Designing a minibinder against creatinine amidohydrolase

The target, creatinine amidohydrolase: MKIEAMTWMQVEAYLQHDDRCVLPLGSTEQHGYLSLAVDNILPERLAEEVAGPLGVPVFPTLNYGVTPYFRAYPGSVTLRVQTYLSVIRDVLDSLYEQGFRRILLVNGHGGNSPAQGFAGEWSADHPGAQVLFHNWWNAPRTWQEVQRIDPVASHASWMENFPWTRLPGVELPQMQKPMTDLDRLRLLSPAQLRQTLGDGNYGGLYQRSDEDMLALWAVAVGETTELLERGWALATPDPAGGQT

The starting binder: MSLEEMLERLENSGDMSFTEFQELQIELMKRFGGQMSEEEWMRLAKAHQRFMNDKGFYFFFVQ

A model of the two together, with the target as the first chain:
């Protein structure tokens, strides 16, 4: 259940019986012809579809991430790594102090990867806490479905073009863009990256059928549900509940 | 190359560029994607994750 639909008294009651929560991690950045909020929309929607039926709280998405390489694309907003980790620390500290112990981070953006190592360090300092850092698009079953649909998939390609990330009235190219040379591209300044990359698609088709995209989404929901239910190292029946 | 040879190459990818890894993965999927066992899929997924992580590509390869 999204926190925006809860009172603090309802969270207090929840914590008497369960210690799980979900925090979606996003970024506001270029996605070619798709929404600037793709990386916010996808982990937030995934978190709600997974956690809602289980009655697990979903906290507001962190809508700004680490994306310095896209600074030359208007609408893209980056935090510094140090700032981002400080925000993550403060959020985790608040959740821990209140009694949350099993925290699923649903990550929508690869640039947020410094938070994965940080979560491990944070967990070592916080007895009883378990933090899962979930790159939802790259989890094994979800990535397998991406590859089964089309192995030529990348940032801002068809694999991110869902009904809810697609913008009305925006025409998409009807071609398969050549895959980007990431070895070279990662060495470029933000201005050089935009000059080289162009529209922002890293390679592949710009769109696939909604049937394909809904099939992919169903796999992602199932895999993320498995993590939230059974991904933890230790069961905590009271107040944790919900362990297999 | 056989499926096993391709998987072993991807599992031992320390000397590969991003483009080389990606081209081999795409070729593997084109030739064998409909024939892979669950264990072979898991090997591929783990090899990909290891490659991306070890090379620091996750930071730059946003999907």
């Amino acid at each position: 259940m999204k926190i925006e639909a809860m009172t603090w008294m309802q969270v207090e009651a929840y914590l008497q019986h369960d210690d799980r929560c979900v925090l979606p991690l996003g970024s506001t950045e270029q996605h070619g012809y798709l929404s600037l909020a793709v990386d916010n929309i996808l982990p937030e929607r995934l978190a709600e579809e997974v956690a809602g039926p289980l009655g697990v709280p979903v906290f507001p998405t962190l809508n700004y991430g680490v994306t310095p390489y896209f600074r030359a694309y208007p609408g893209s907003v980056t935090l510094r790594v140090q700032t981002y980790l400080s925000v993550i620390r403060d959020v985790l500290d608040s959740l821990y102090e209140q009694g949350f112990r099993r925290i699923l981070l649903v990550n929508g953006h690869g640039g947020n990867s410094p938070a994965q190592g940080f979560a491990g360090e944070w967990s070592a300092d916080h007895p009883g806490a378990q933090v899962l850092f979930h790159n939802w698009w790259n989890a094994p079953r979800t990535w397998q479905e991406v590859q089964r649909i089309d192995p030529v998939a990348s940032h801002a390609s068809w694999m991110e073009n869902f009904p809810w990330t697609r913008l009305p009235g925006v025409e998409l190219p009807q071609m398969q863009k050549p895959m980007t040379d990431l070895d070279r591209l990662r060495l470029l300044s933000p201005a050089q990256l935009r000059q080289t990359l162009g529209d922002g698609n890293y390679g592949g088709l710009y769109q696939r059928s909604d049937e394909d995209m809904l099939a992919l989404w169903a796999v992602a929901v199932g895999e993320t549900t498995e993590l939230l239910e059974r991904g933890w190292a230790l069961a905590t029946p009271d107040p944790a509940g919900g362990q297999t | 190359m056989s499926l096993e040879e391709m998987l072993e190459r991807l599992e031992n990818s320390g000397d590969m560029s991003f483009t080389e890894f990606q081209e081999l993965q795409i070729e593997l999927m084109k030739r064998f994607g409909g024939q892979m066992s669950e264990e072979e899929w898991m090997r591929l997924a783990k090899a990909h994750q290891r490659f991306m992580n070890d090379k620091g590509f996750y930071f730059f390869f946003v999907q």

The binder's second and third helices meet target residues around P140–V152 and M179–R186, while its aromatic tail reaches toward Y69, H155 and Y202. Below, positions up to 63 are the binder's and higher numbers are the target's. All structures and outcomes reflect a prediction model's reading of the interface, not an experiment. Each variant is built on and compared with the best design so far, called the template.

1. What follows from F to D at position 59 and V to P at position 62? F59 lies against target V66, Y69 and P114, and V62's backbone hydrogen-bonds to H155. Computed binding goes down sharply. No reliable pose emerges, plausibly because aspartate puts charge on a nonpolar patch and proline constrains the backbone.

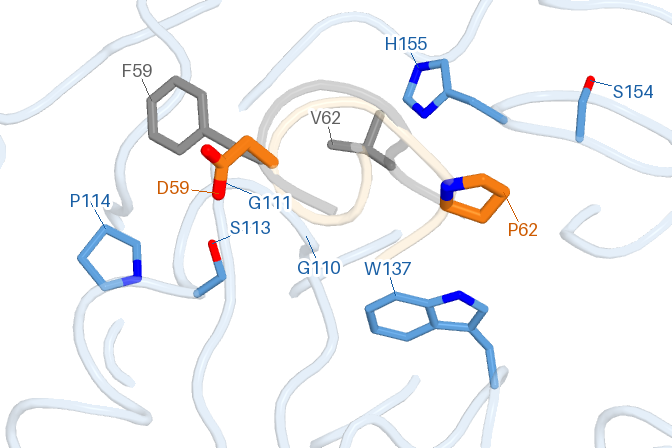
Substitutions at 59 and 62 overlaid on the template's pose, with old side chains gray, new ones orange and target residues, including P114 and H155, blue. Dashes in these pictures mark polar contacts in a single prediction; only those that persist from model to model count as bonds in the text.

2. How about M to G at position 42, F to Y at 59 and Q to F at 63? The originals touch P140, the Y69 patch and W137, respectively. The combination is expected to hurt. F63 gains contacts, but Y59 leaves the patch for S113 and G42 loses P140, which may outweigh that gain.

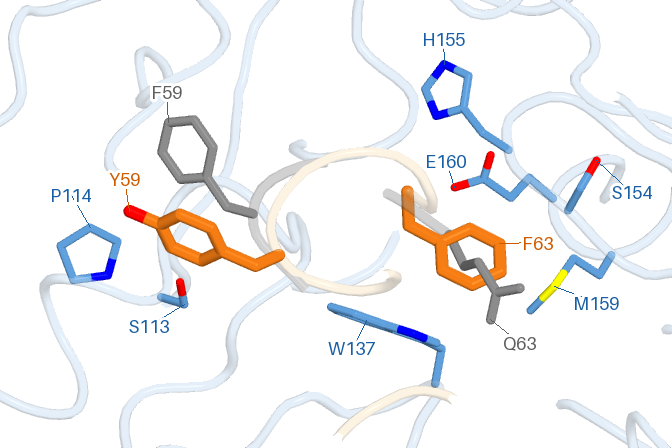
Substitutions at 59 and 63 beside target S113, W137 and M159.

3. What of F to N at position 18, F to E at 60 and Q to K at 63? F18 rests on L182, F60 on Y69 and R186, and Q63 on W137 and M159. This is computed to be strongly unfavorable. The binder cannot be placed confidently, perhaps for want of aromatic packing.

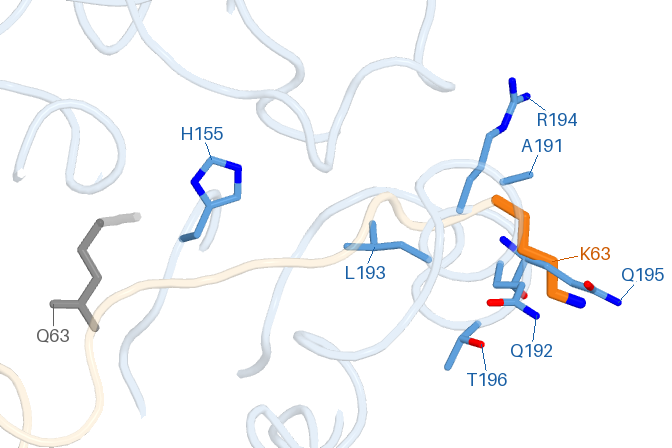
Q to K at position 63 on the template's pose, with target H155 and Q192.

4. Where do F to H at position 18, K to D at 55 and Y to N at 58 lead? These residues contact L182, R186 and N138, respectively. Computed binding goes down. D55 forms a salt bridge with R186 and H18 adds a hydrogen bond to D183, but positions 48, 49 and 58 lose their bonds to N138, a likely cost.

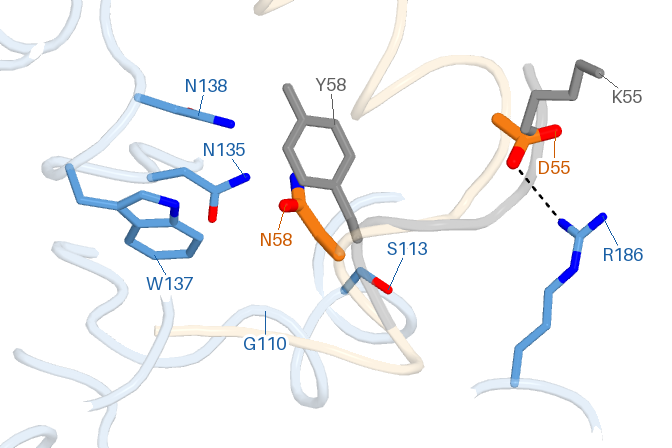
Substitutions at 55 and 58 near target G110, N138 and R186.

5. What comes of F to L at positions 57 and 60, with V to G at 62? F57 covers L182, D183 and R186, while F60 and V62 both meet Y69. The variant is computed to be unfavorable. L60 preserves its contacts, but L57 only grazes the target and G62 keeps just its backbone bond, suggesting that lost packing matters.

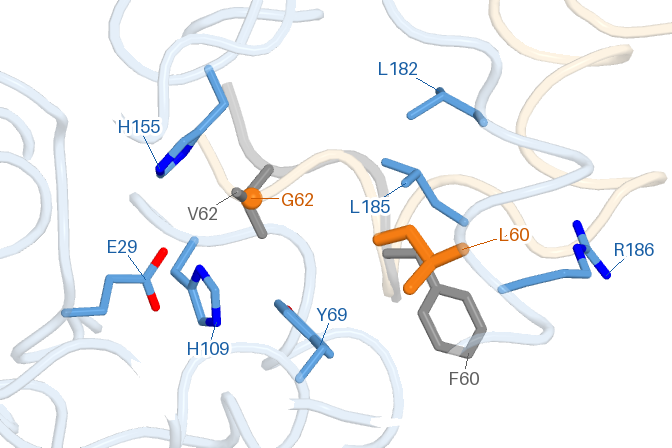
Substitutions at 60 and 62 among target Y69, H155 and R186.

6. How do F to H at position 18 and Q to K at 49 fare? F18 leans on L182, and Q49 hydrogen-bonds to N138's backbone. The pair is expected to hurt. H18 adds a bond to T180's backbone, but neither K49 nor H48 bonds to N138, again a possible cause.

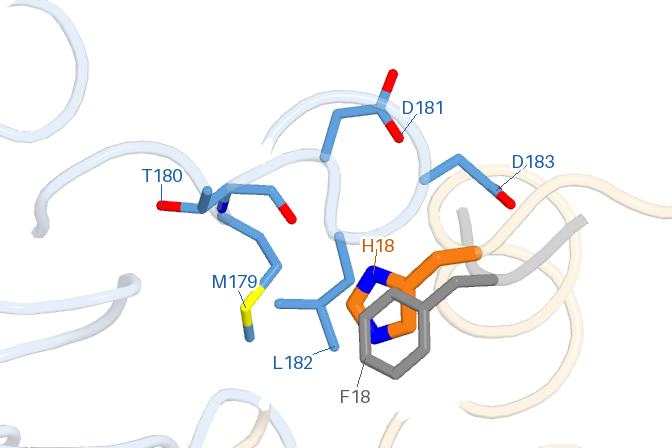
F to H at position 18 beside target T180, L182 and D183.

7. What about Q to H at position 22, F to L at 57 and Q to I at 63? Q22 touches M179, F57 the L182 region, and Q63 W137 and M159. Computed binding falls. H22 retains M179 and I63 adds S154 and E160, so the loosely seated L57 is a reasonable suspect.

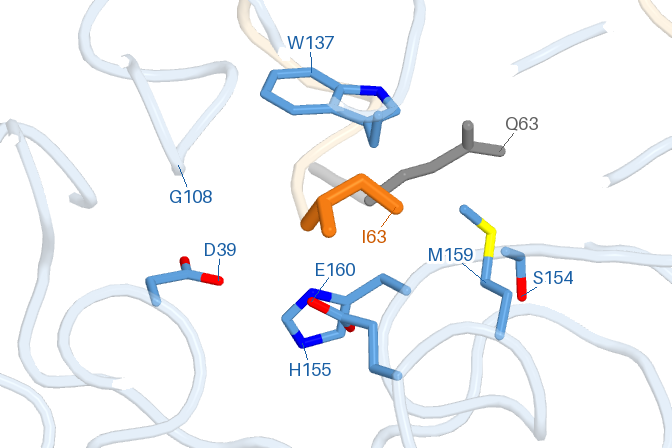
Q to I at position 63 near target W137, S154 and E160.

8. What happens with H to S at position 48, Y to E at 58 and F to D at 60? H48 and Y58 hydrogen-bond to N138, and F60 contacts Y69 and R186. These substitutions are expected to hurt greatly. No dependable pose remains; smaller polar and acidic side chains probably cannot replace the rings.

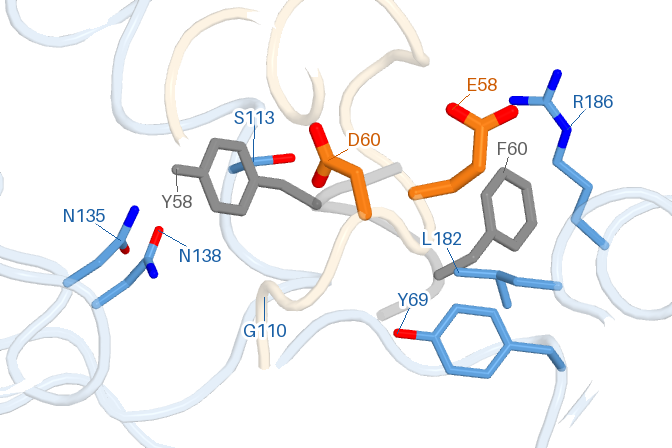
Substitutions at 58 and 60 on the template's pose, near target Y69, N138 and R186.

9. What results from Q to H at position 22, V to G at 62 and Q to P at 63? Q22 meets M179, V62 sits by Y69 and H155, and Q63 touches W137. Computed binding goes up, and this variant becomes the template. H22 adds V152, G62 keeps the H155 backbone bond, and P63 lies against W137 and E160. Glycine followed by proline may suit the tail's shape, though no substitution is isolated. H22 and G62 each appear earlier alongside L57, which may have masked a benefit.

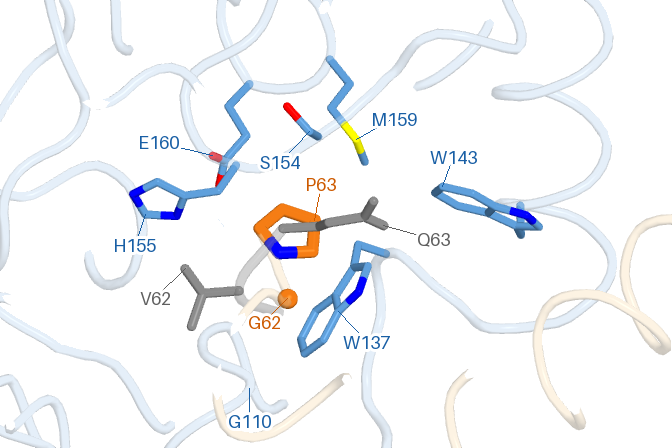
Substitutions at 62 and 63 beside target W137, H155 and E160.

10. How do K to R at position 55 and F to I at 59 compare? K55's backbone bonds to R186, and F59 fills the patch around V66, Y69 and P114. They are computed to be very unfavorable. R55 keeps its bond, whereas I59 retains only a backbone bond to Y69, pointing to the missing ring.

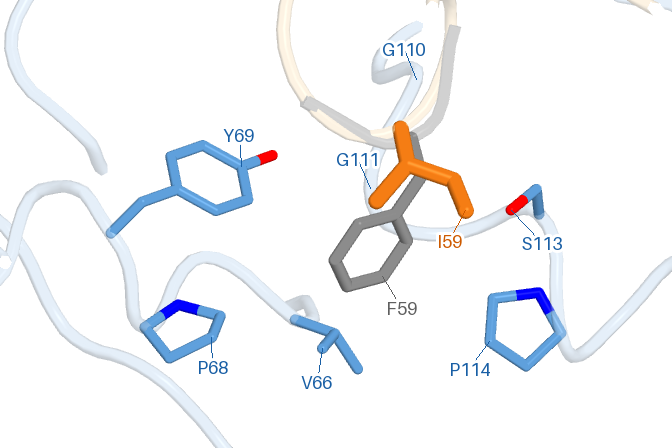
F to I at position 59 among target V66, Y69 and P114.

11. What do T to M at position 19 and M to W at 29 bring? T19 only brushes D181, while M29 contacts Q147 and P151. The pair is expected to help, and both enter the template. M19 settles against D181, and W29 keeps P151 while hydrogen-bonding to the backbone of Q147 and R148. Either larger side chain could explain the gain.

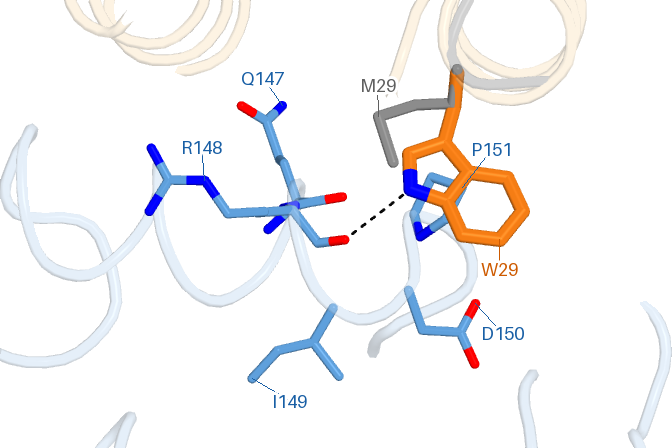
M to W at position 29 beside target Q147, R148 and P151.

12. What about F to R at position 57 and F to G at 61? Both rings touch L182, with F57 also on R186 and F61 on Y202. Computed binding drops steeply. The pose is uncertain, possibly because nonpolar cover disappears and positive charge approaches R186.

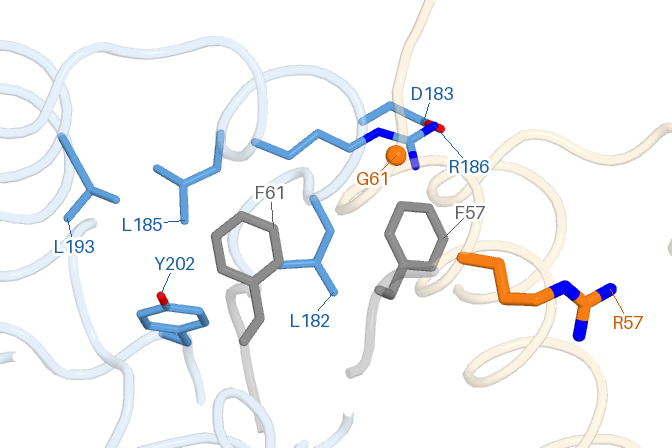
Substitutions at 57 and 61 on the template's pose, near target L182, R186 and Y202.

13. Where do Q to T at position 25, M to L at 42 and F to Y at 57 lead? Q25 skims Q147 and P151, M42 meets P140 and R141, and F57 covers the L182 region. Computed binding is about unchanged, so the template stays. T25 remains peripheral, L42 keeps P140, and Y57 adds a hydrogen bond to D183. The preserved ring seems to matter more than that bond.

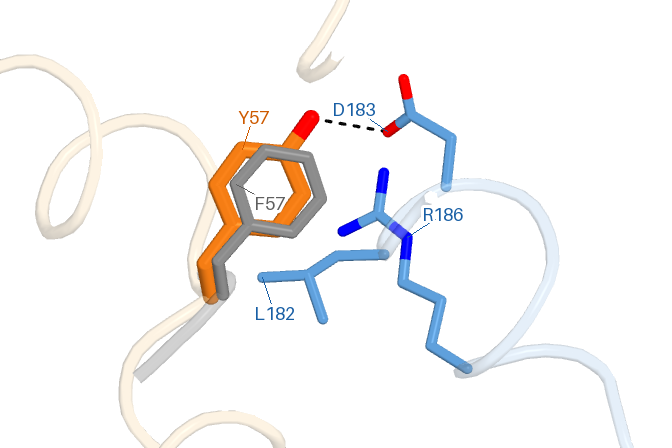
F to Y at position 57 beside target L182, D183 and R186.

14. What follows from M to Q at position 19 and W to A at 29? M19 rests on D181, and W29 bonds to the backbone of Q147 and R148. The change is computed to be unfavorable. Q19 scarcely reaches D181 and A29 keeps only P151, so either loss may contribute.

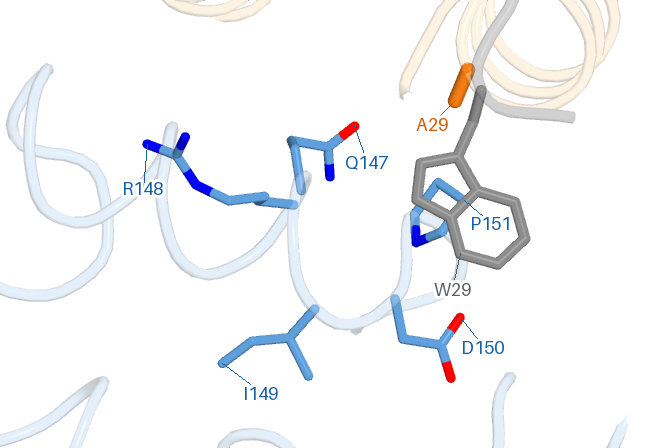
W to A at position 29 near target Q147, R148 and P151.

15. How about H to E at position 22, Q to N at 49 and K to A at 55? H22 touches V152 and M179, Q49 bonds to N138, and K55's backbone bonds to R186. This is expected to hurt badly. Without a trustworthy pose the cause is unclear, though glutamate may suit nonpolar neighbors poorly and asparagine may fall short of N138.

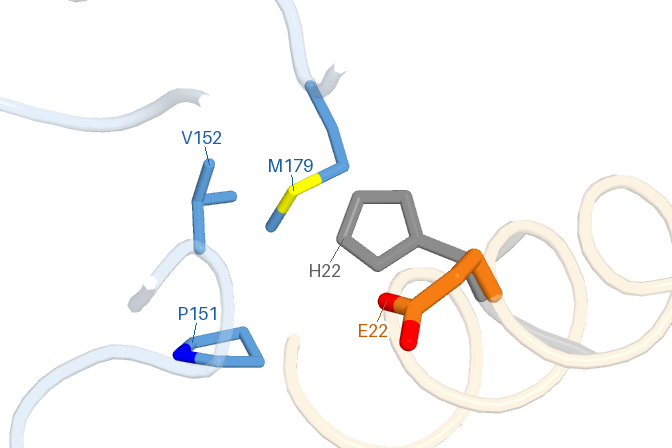
H to E at position 22 on the template's pose, near target V152 and M179.

The best design is variant 11, which carries M19, H22, W29, G62 and P63 and is predicted to bind far better than the start.

Its sequence: MSLEEMLERLENSGDMSFMEFHELQIELWKRFGGQMSEEEWMRLAKAHQRFMNDKGFYFFFGP

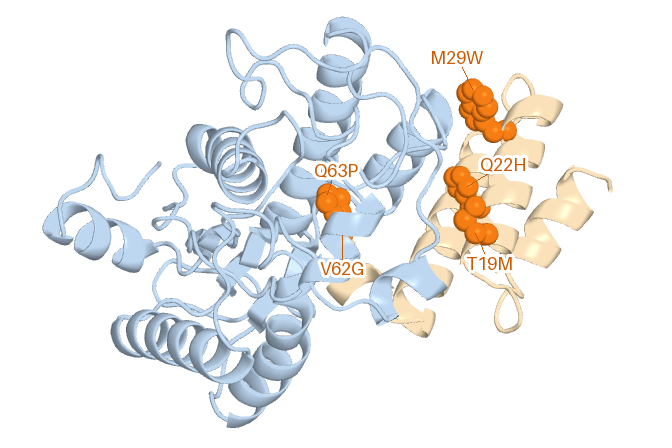
The final complex, target pale blue and binder pale orange, with side chains that differ from the start as orange spheres.

The predictions favor an aromatic binder tail: F or Y at 57 against target L182 and R186, F59 on the V66 and Y69 patch, F60 by Y69, and F61 against L182 and Y202. They also favor polar side chains at 48, 49 and 58 that can hydrogen-bond around N138 and W143. Gains come in groups, from H22 with a glycine–proline ending, and from M19 with W29 reaching D181 and the Q147 region.

The predictions disfavor variants that put charge in place of the tail's rings, use leucine at 57, replace F59 even with tyrosine, or give up the bonds to N138. Because substitutions always come together here, each single-position preference remains an inference.